# Reading a nanobody interface on a LuxR family regulator

The surface in question lies on a LuxR family transcriptional regulator from Pantoea, where helical segments meet a strand and neighboring loops. It mixes aromatic and aliphatic side chains with polar and charged ones, and the binder covering it is a 112-residue nanobody. All structures and effects on binding described here are computed, and none has been tested by experiment.

Target sequence: MIGEDYFSWRENVEQHFQVLTAAPQLKGLLQDYIQSLGFDFFAFFIQHRVPFTRPRVYLHDTYPEAWIKRYKERNYYAIDPVLQRCLRAGKGVEWTPELFCSAKEMWQEAGNFGLLSGFSCSAMASNRAVGILSIGSHRPFITDCRQVELEVKLHFLAEQSLCLLERLNDEALMVQGNDFSQRELEILKWTAEGKTSQEISLILSISEHTVNFYQKNMKKRFNVSNKTQIACYAAAIGVI

Starting nanobody: EVQLVESGGGLVQAGGSLRLSCVASGIDVEKYVLAWYRQPPGNERDWVATINRRETLYADSVKGRFTVSRDNAKNTLYLQMNSLEPEDTATYYCWDFYNNIWGQGTLVTVSS

Here is the predicted structure of the unmutated complex.
């Protein structure tokens, strides 16, 4: 019953994550931690804020391959109530029939592929991407007293995973808009305030050509077409 | 209204056998994921076994001694318990995964 207390566990997690040097190592480490919590599978889903109509997504998982194949075939990410709840509120979510009332066929199929119980929690990266860590079990298991423990521990594991991916500049999280120079940030903020290139040039005491040059480079950097998109993307990912 | 009714519990001596039944209504035992749990006196419910459309899974403590089966004509799930030990003493529950519905349970007492 008495194992390592939460603070010792937390230090252990930090130490193990700090020494990782490559993103593929994350999968094994997460699997070890979720198995120590009594679960069989995990999925770490990352959704970016941009592009707004088709956000970039990444998935790392140890779920049954047949379930992942079925999940993709049926386009379940579009209706998955776990994702919907975690992306909106950031709270811990236990997998229950009530949660899946709008996705009953998905619930039935998860059970037939061995995902009989689970819990999900989310964390936010510095670029405001959301990482959702889900853990599942092939055993039908409900423990009334574990919900707070799981919420706290999964949130921390999700945070540590995002921090690692950011530190390694991994493609799952690599949109490094935080690398703007002081001058770039100044131009970006005035652009977001609706100033023209000429107004910005006067405010910053530089040529309008220089302002246009910075804005052109930021359009390329964000892969967007106009100043509205530069400003919206920068705000969405927390640069400004 | 999904309903699960367990029966077949009772007093048995160590080394003996019992067969528990779970009669279902409102679901089709052939197609649904169903499980057996047990709750020893003064303890939490423990998982015993699960049957789904693909396989049957057992807790390590009962593997080789307990067997889950279905009778589709009677819409009934069975738990055959062999080589019973005093530690198997518990109230046994049937569980429907899809609806999260429990039966009322049936008591099994294994005397030494």
């Amino acid at each position: 019953m008495i194992g390592e207390d939460y603070f010792s566990w937390r230090e252990n997690v930090e130490q193990h994550f700090q020494v990782l040097t490559a993103a593929p190592q994350l999968k094994g480490l997460l699997q070890d931690y979720i198995q120590s919590l009594g679960f069989d599978f995990f999925a770490f889903f990352i959704q970016h804020r941009v592009p707004f109509t088709r956000p970039r997504v990444y998935l790392h998982d140890t779920y049954p391959e047949a379930w992942i194949k079925r999940y993709k075939e049926r386009n379940y990410y579009a209706i998955d109530p776990v994702l919907q709840r975690c992306l909106r509120a950031g709270k811990g979510v236990e997998w229950t029939p009530e949660l899946f009332c709008s996705a009953k066929e998905m619930w039935q199929e998860a059970g037939n592929f061995g995902l009989l119980s689970g819990f999900s929690c989310s964390a936010m990266a510095s670029n405001r991407a959301v990482g959702i860590l889900s853990i599942g079990s092939h055993r039908p298991f409900i423990t009334d007293c574990r919900q707070v423990e799981l919420e706290v521990k999964l949130h921390f594991l999700a945070e540590q995973s995002l921090c690692l991916l950011e530190r390694l500049n991994d493609e799952a999280l690599m949109v490094q808009g935080n690398d703007f120079s002081q001058r770039e940030l100044e131009i970006l903020k005035w652009t977001a305030e609706g100033k023209t290139s000429q107004e910005i040039s006067l405010i910053l005491s530089i040529s309008e050509h220089t302002v246009n040059f910075y804005q052109k480079n930021m359009k390329k950097r964000f892969n967007v077409s106009n100043k509205t998109q530069i400003a919206c993307y920068a705000a969405a990912i927390g640069v400004i | 209204e999904v309903q699960l009714v367990e029966s077949g519990g009772g007093l048995v001596q160590a080394g003996g056998s019992l067969r528990l039944s779970c009669v279902a209504s409102g679901i089709d035992v052939e197609k649904y994921v169903l499980a057996w749990y047990r709750q020893p006196p003064g303890n939490e419910r423990d998982w015993v076994a699960t049957i789904n459309r693909r396989e049957t899974l057992y807790a390590d403590s009962v593997k080789g001694r307990f067997t889950v089966s279905r009778d589709n004509a009677k819409n009934t799930l069975y738990l055959q318990m062999n080589s019973l030990e005093p530690e198997d003493t518990a109230t046994y529950y049937c569980w429907d995964f899809y609806n999260n519905i429990w039966g009322q349970g049936t008591l099994v007492t294994v005397s030494s």

Positions are numbered sequentially along each chain, without an antibody numbering scheme. At the start, the binder's CDR1 lies against target Q108, G111 and N112, and its CDR2 against N112, F113, L116 and H138. CDR3 reaches a stretch from target P97 to L116, along with P140, while the framework meets R139 and P140. Each mutant is made from the running best and compared with it.

## 1. Position 35 in CDR1

Problem: Is A to L at position 35 a replacement I'd regret ordering, binding-wise?

Solution: Probably; predicted binding gets worse, so the starting design stays.

Binder A35 has no steady contact with the target, yet with leucine there the complex cannot be modeled with confidence. No lost contact explains this. One possibility is that the larger side chain crowds the nanobody's own structure and disturbs its binding face.

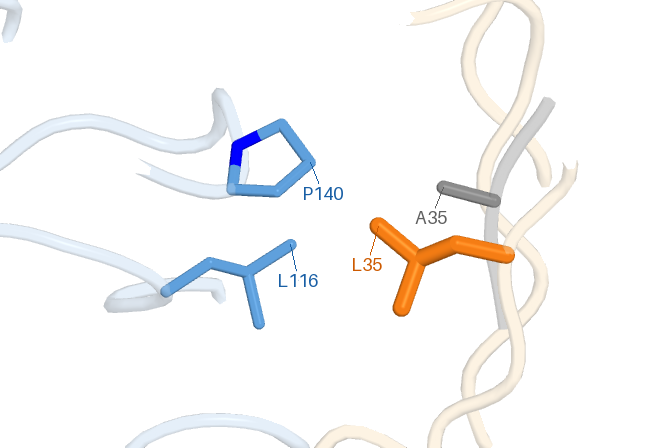
A to L at position 35 is shown near target L116 and P140, with the old side chain gray, the new one orange and target residues blue. Each close-up shows one of several predicted models, with close polar atoms joined by dashes; the text goes by what most predictions agree on, which may be fewer bonds.

## 2. Position 57 in CDR2

Problem: Compare the mutant carrying L to M at position 57 with the running best: which is predicted to bind more tightly?

Solution: Neither; they look equivalent, and leucine stays.

Both side chains rest against target H138. Methionine is more flexible than leucine but similarly nonpolar and close in size, so it seems to offer the histidine ring much the same surface.

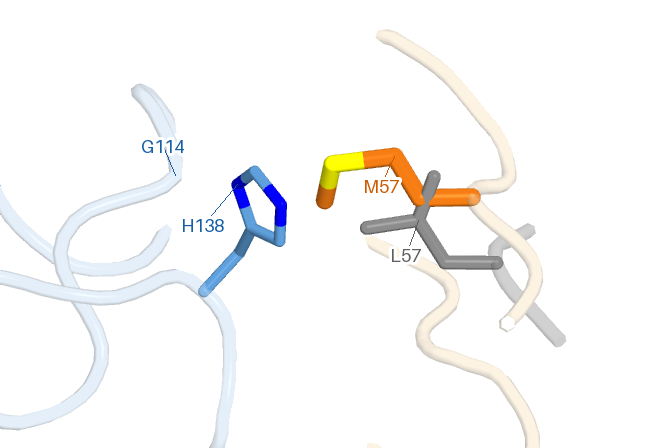
L to M at position 57 is shown with target G114 and H138.

## 3. Position 98 in CDR3

Problem: Explain what Y to V at position 98 does to binding.

Solution: It enhances predicted binding, and this mutant becomes the running best.

The tyrosine lies against target K104, W107 and Q108, with a backbone hydrogen bond to W107. Valine keeps only the contacts with K104 and Q108, but hydrogen bonds appear elsewhere. Binder N52 bonds to the backbone of target G111, the backbone of binder F97 to target W107, and binder N99 to target K104. The smaller side chain may let the loops settle closer to the target, so a residue can touch less while its neighbors gain more.

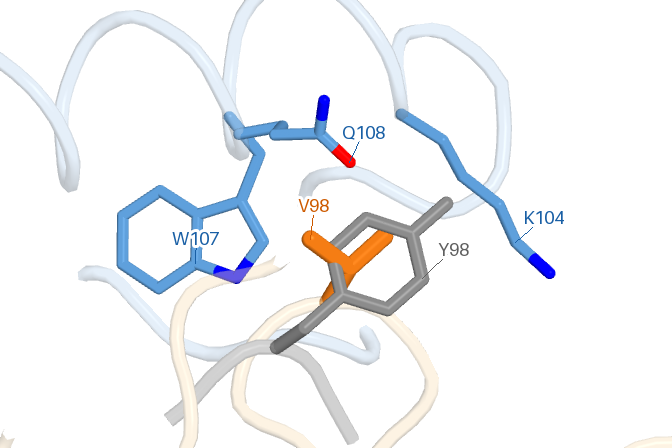
Y to V at position 98 is shown with target K104, W107 and Q108.

## 4. Position 54 in CDR2

Problem: If we make R to F at position 54, do we lose affinity?

Solution: Yes, predicted affinity falls, and arginine is retained.

The arginine leans on target F113. Phenylalanine touches both F113 and N112, but the hydrogen bond from binder N52 to the backbone of target G111 disappears. Pairing aromatic rings looks attractive, yet here the added contact may not make up for the lost bond.

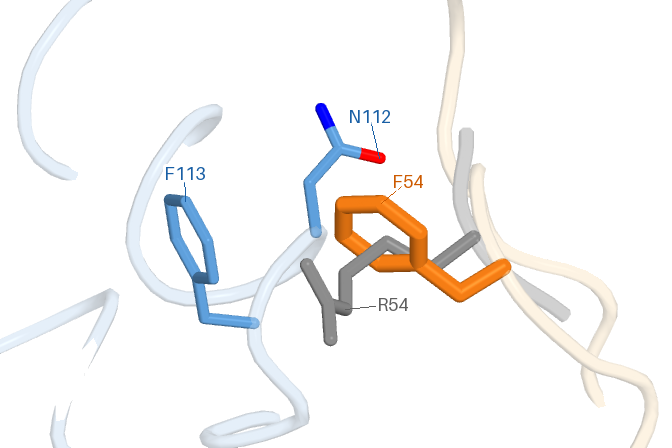
R to F at position 54 is shown with target N112 and F113.

## 5. Position 53 in CDR2

Problem: True or false: with R to L at position 53, the binder no longer binds as well as the running best.

Solution: False; it is predicted to bind about as well, and the running best is unchanged.

Arginine and leucine both sit against target N112 and hydrogen-bond to it through their backbone. That bond needs no particular side chain, which probably explains why the positive charge is dispensable.

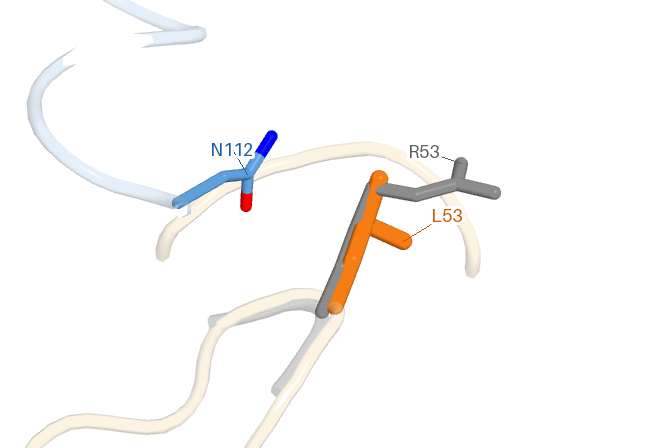
R to L at position 53 is shown with target N112.

## 6. Position 32 in CDR1

Problem: Does the mutant with Y to F at position 32 hold on to the target more tightly?

Solution: Seemingly not; its modeled grip stays similar, so tyrosine remains.

In the running best, binder Y32 rests on target Q108. Phenylalanine, which lacks the hydroxyl group, only grazes that residue. The contact fades at little cost, suggesting that it is a minor one.

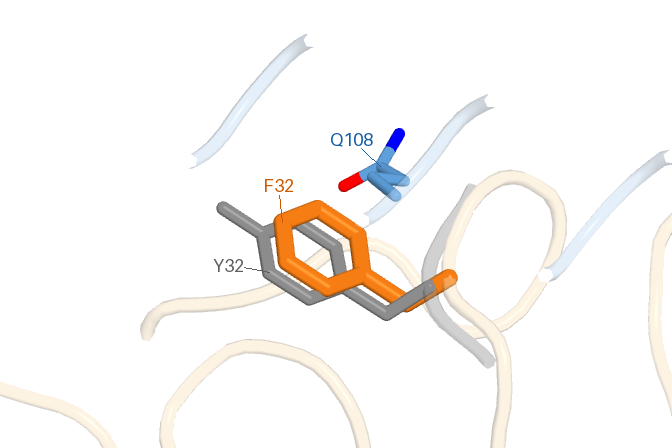
Y to F at position 32 is shown with target Q108.

## 7. Positions 50 and 52 in CDR2

Problem: Would I regret ordering T to A at position 50 together with N to A at position 52?

Solution: Probably; predicted binding gets far worse, and neither replacement is kept.

Binder T50 presses against target L116, which alanine scarcely reaches. Binder N52 touches target N112 and hydrogen-bonds to the backbone of G111, whereas alanine keeps the touch but has no side-chain group to make the bond. Nonpolar contact and a polar anchor are given up together, so we cannot say how much either loss contributes.

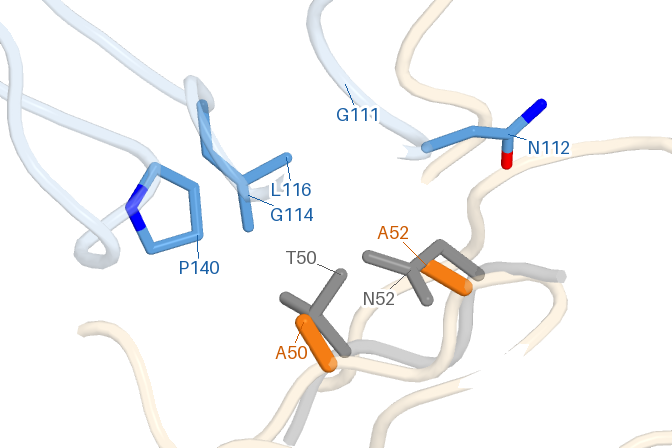
T to A at position 50 and N to A at position 52 are shown with target G111, N112, G114, L116 and P140.

## 8. Position 98 in CDR3

Problem: Compare the mutant carrying V to D at position 98 with the running best: which is predicted to bind more tightly?

Solution: The running best, by a wide margin, so valine stays.

Valine nestles against target K104 and Q108, while the aspartate mutant yields no reliable placement on the target. One might expect a salt bridge to the lysine, but lysine also has a long hydrocarbon stem. The site plausibly suits a compact nonpolar group and penalizes a charge that must shed its water.

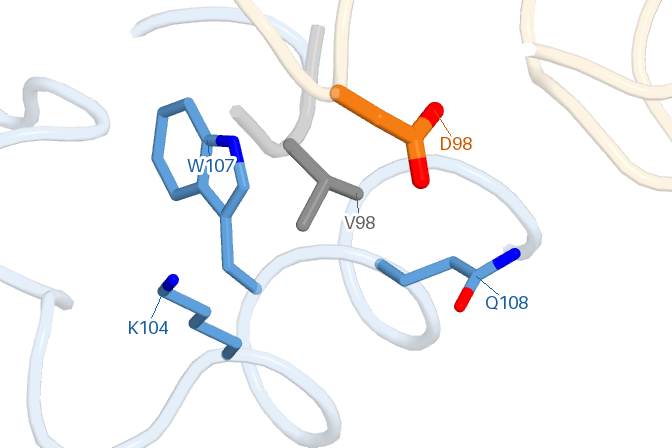
V to D at position 98 is shown with target K104, W107 and Q108.

## 9. Position 100 in CDR3

Problem: Explain what N to M at position 100 does to binding.

Solution: It impairs predicted binding, and asparagine is kept.

Binder N100 touches target P97. Methionine reaches both P97 and W107, and the backbone of binder V98 gains a hydrogen bond to W107. However, the whole binder shifts. Its W47 leaves target P140, its L57 leaves H138, and its N52 loses the bond to the G111 backbone. The local gain appears to be outweighed by losses across the interface.

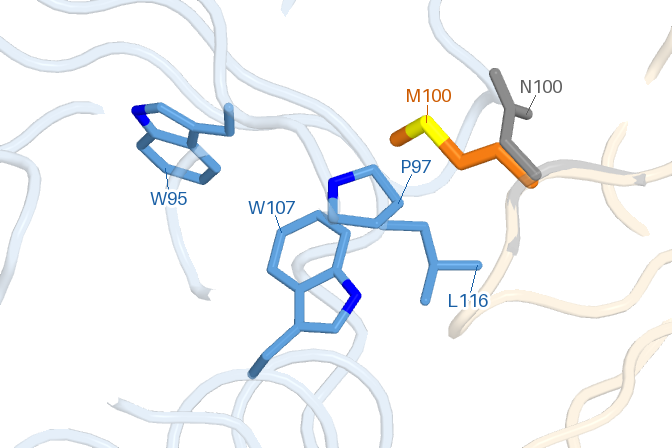
N to M at position 100 is shown with target W95, P97, W107 and L116, with the old binder laid onto the new pose.

## 10. Positions 53 and 57 in CDR2

Problem: If we make R to K at position 53 and L to R at position 57, do we lose affinity?

Solution: No, we are predicted to gain it, and the double mutant becomes the running best.

Binder K53 preserves the contact and the backbone hydrogen bond with target N112. Binder R57 lies against target H138, as leucine does, and adds a hydrogen bond to it. That bond is a plausible source of the gain, but neither replacement is tested alone, so the credit belongs to the pair.

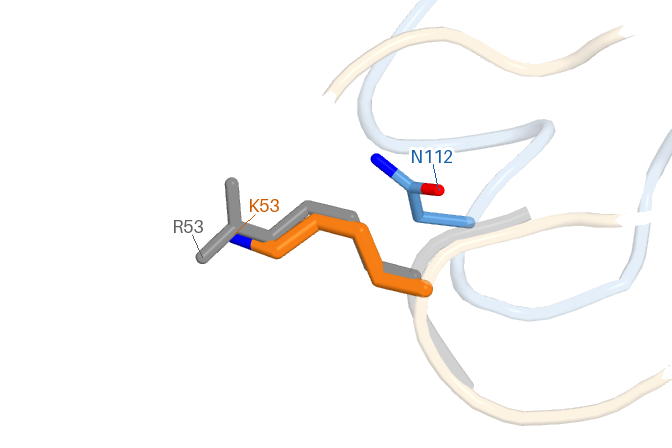
R to K at position 53 is shown with target N112.

## 11. Position 57 in CDR2

Problem: True or false: with R to Y at position 57, the binder no longer binds as well as the running best.

Solution: False; it is predicted to bind better, and this mutant takes over as the running best.

Tyrosine gives up arginine's hydrogen bond to target H138 but lies across both H138 and L116. Elsewhere, binder W95 loses contact with target P140. The broad ring seems to repay these losses by covering a nonpolar neighbor that leucine, methionine and arginine do not reach from this position.

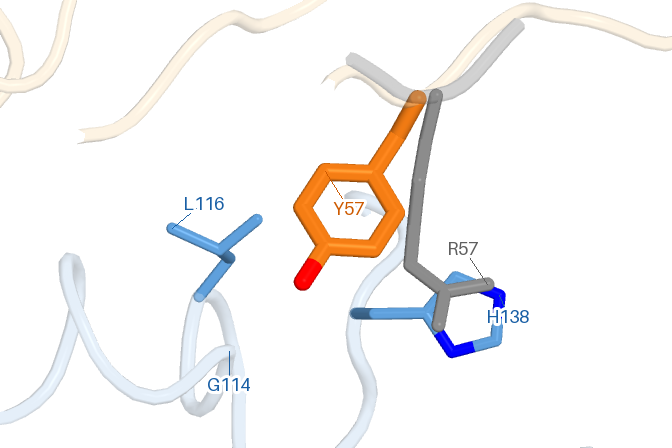
R to Y at position 57 is shown with target G114, L116 and H138.

## 12. Position 54 in CDR2

Problem: Does the mutant with R to Y at position 54 hold on to the target more tightly?

Solution: Seemingly not; its predicted grip stays similar, and arginine remains.

Like phenylalanine earlier, tyrosine adds target N112 to the existing contact with F113, but this time the bond from binder N52 survives. The hydroxyl group may matter, or the intervening replacements at positions 53 and 57 may. Neither ring improves on arginine.

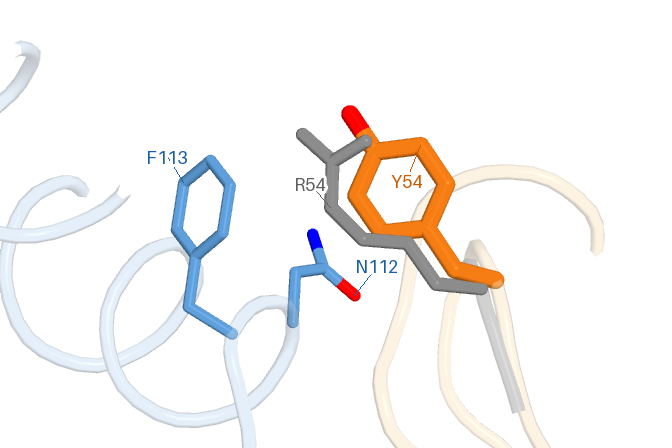
R to Y at position 54 is shown with target N112 and F113.

## 13. Position 33 in CDR1

Problem: Is V to G at position 33 something I'd regret ordering?

Solution: Probably; predicted binding gets far worse, so valine is retained.

Binder V33 fits against target G111 and N112. With glycine, the model finds no convincing arrangement of the complex. Target G111 has no side chain, so valine likely fills the space above it. Removing the valine could both leave a gap and loosen CDR1.

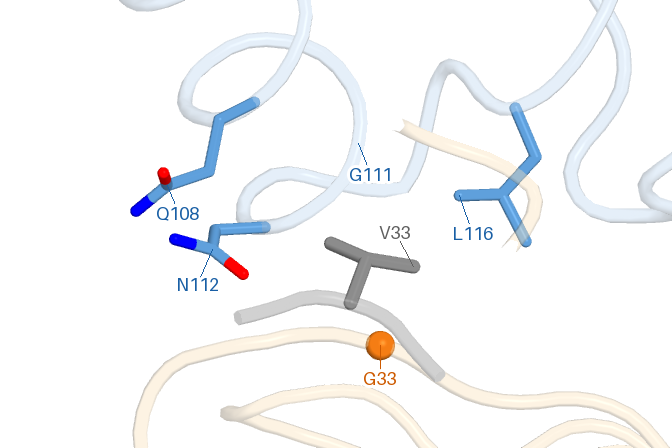
V to G at position 33 is shown with target Q108, G111, N112 and L116.

## 14. Position 31 in CDR1

Problem: Compare the mutant carrying K to N at position 31 with the running best: which is predicted to bind more tightly?

Solution: Neither; they look equivalent, and lysine stays.

Both residues hydrogen-bond to target Q108 through their backbone. As at position 53, the main chain makes the bond, which probably leaves the side chain some freedom.

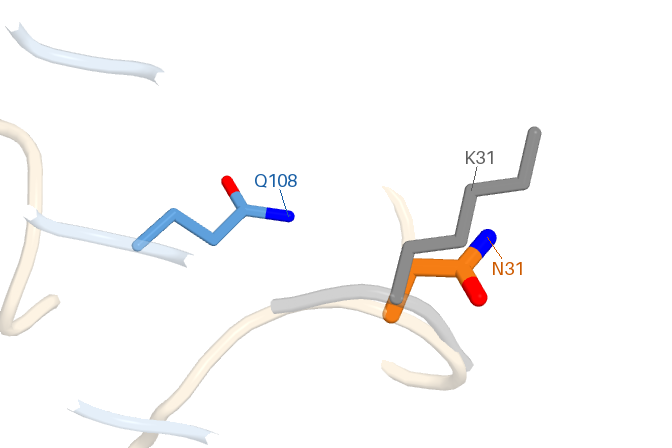
K to N at position 31 is shown with target Q108.

## The resulting design and what the target favors

The best design overall is mutant 11, which differs from the start by R to K at position 53, L to Y at position 57 and Y to V at position 98. It is predicted to bind far better than the starting nanobody, and its interface is modeled with confidence.

Final nanobody: EVQLVESGGGLVQAGGSLRLSCVASGIDVEKYVLAWYRQPPGNERDWVATINKRETYYADSVKGRFTVSRDNAKNTLYLQMNSLEPEDTATYYCWDFVNNIWGQGTLVTVSS

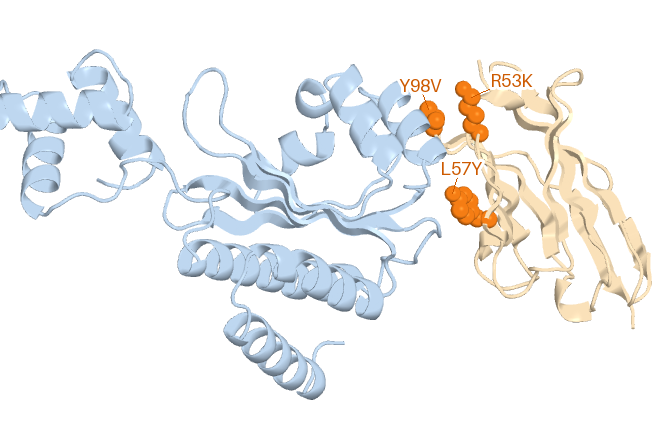
The whole final complex is shown with the target pale blue, the binder pale orange and the side chains that differ from the start as orange spheres.

The predictions favor a close fit along the target helix from K104 to N112. Binder position 33 suits a small branched side chain over G111 and N112, and position 98 a compact nonpolar one against K104 and Q108. Around these, binder N52 bonds to the G111 backbone, the F97 backbone to W107, N99 to K104 and N100 to E98. Beside the helix, the models favor covering target L116 with binder T50, F97 and an aromatic ring at position 57 that also reaches H138. Binder W47 rests on target R139 and P140.

Binder positions 31 and 53, which bond through their backbone, tolerate the alternatives tried. Position 32 accepts either aromatic ring, and position 54 does about as well with tyrosine as with arginine. The predictions argue most strongly against glycine at 33, aspartate at 98 and trimming both 50 and 52 to alanine. They also disfavor leucine at 35, phenylalanine at 54 and methionine at 100, the last two of which add local contact while the bond from binder N52 to target G111 is lost.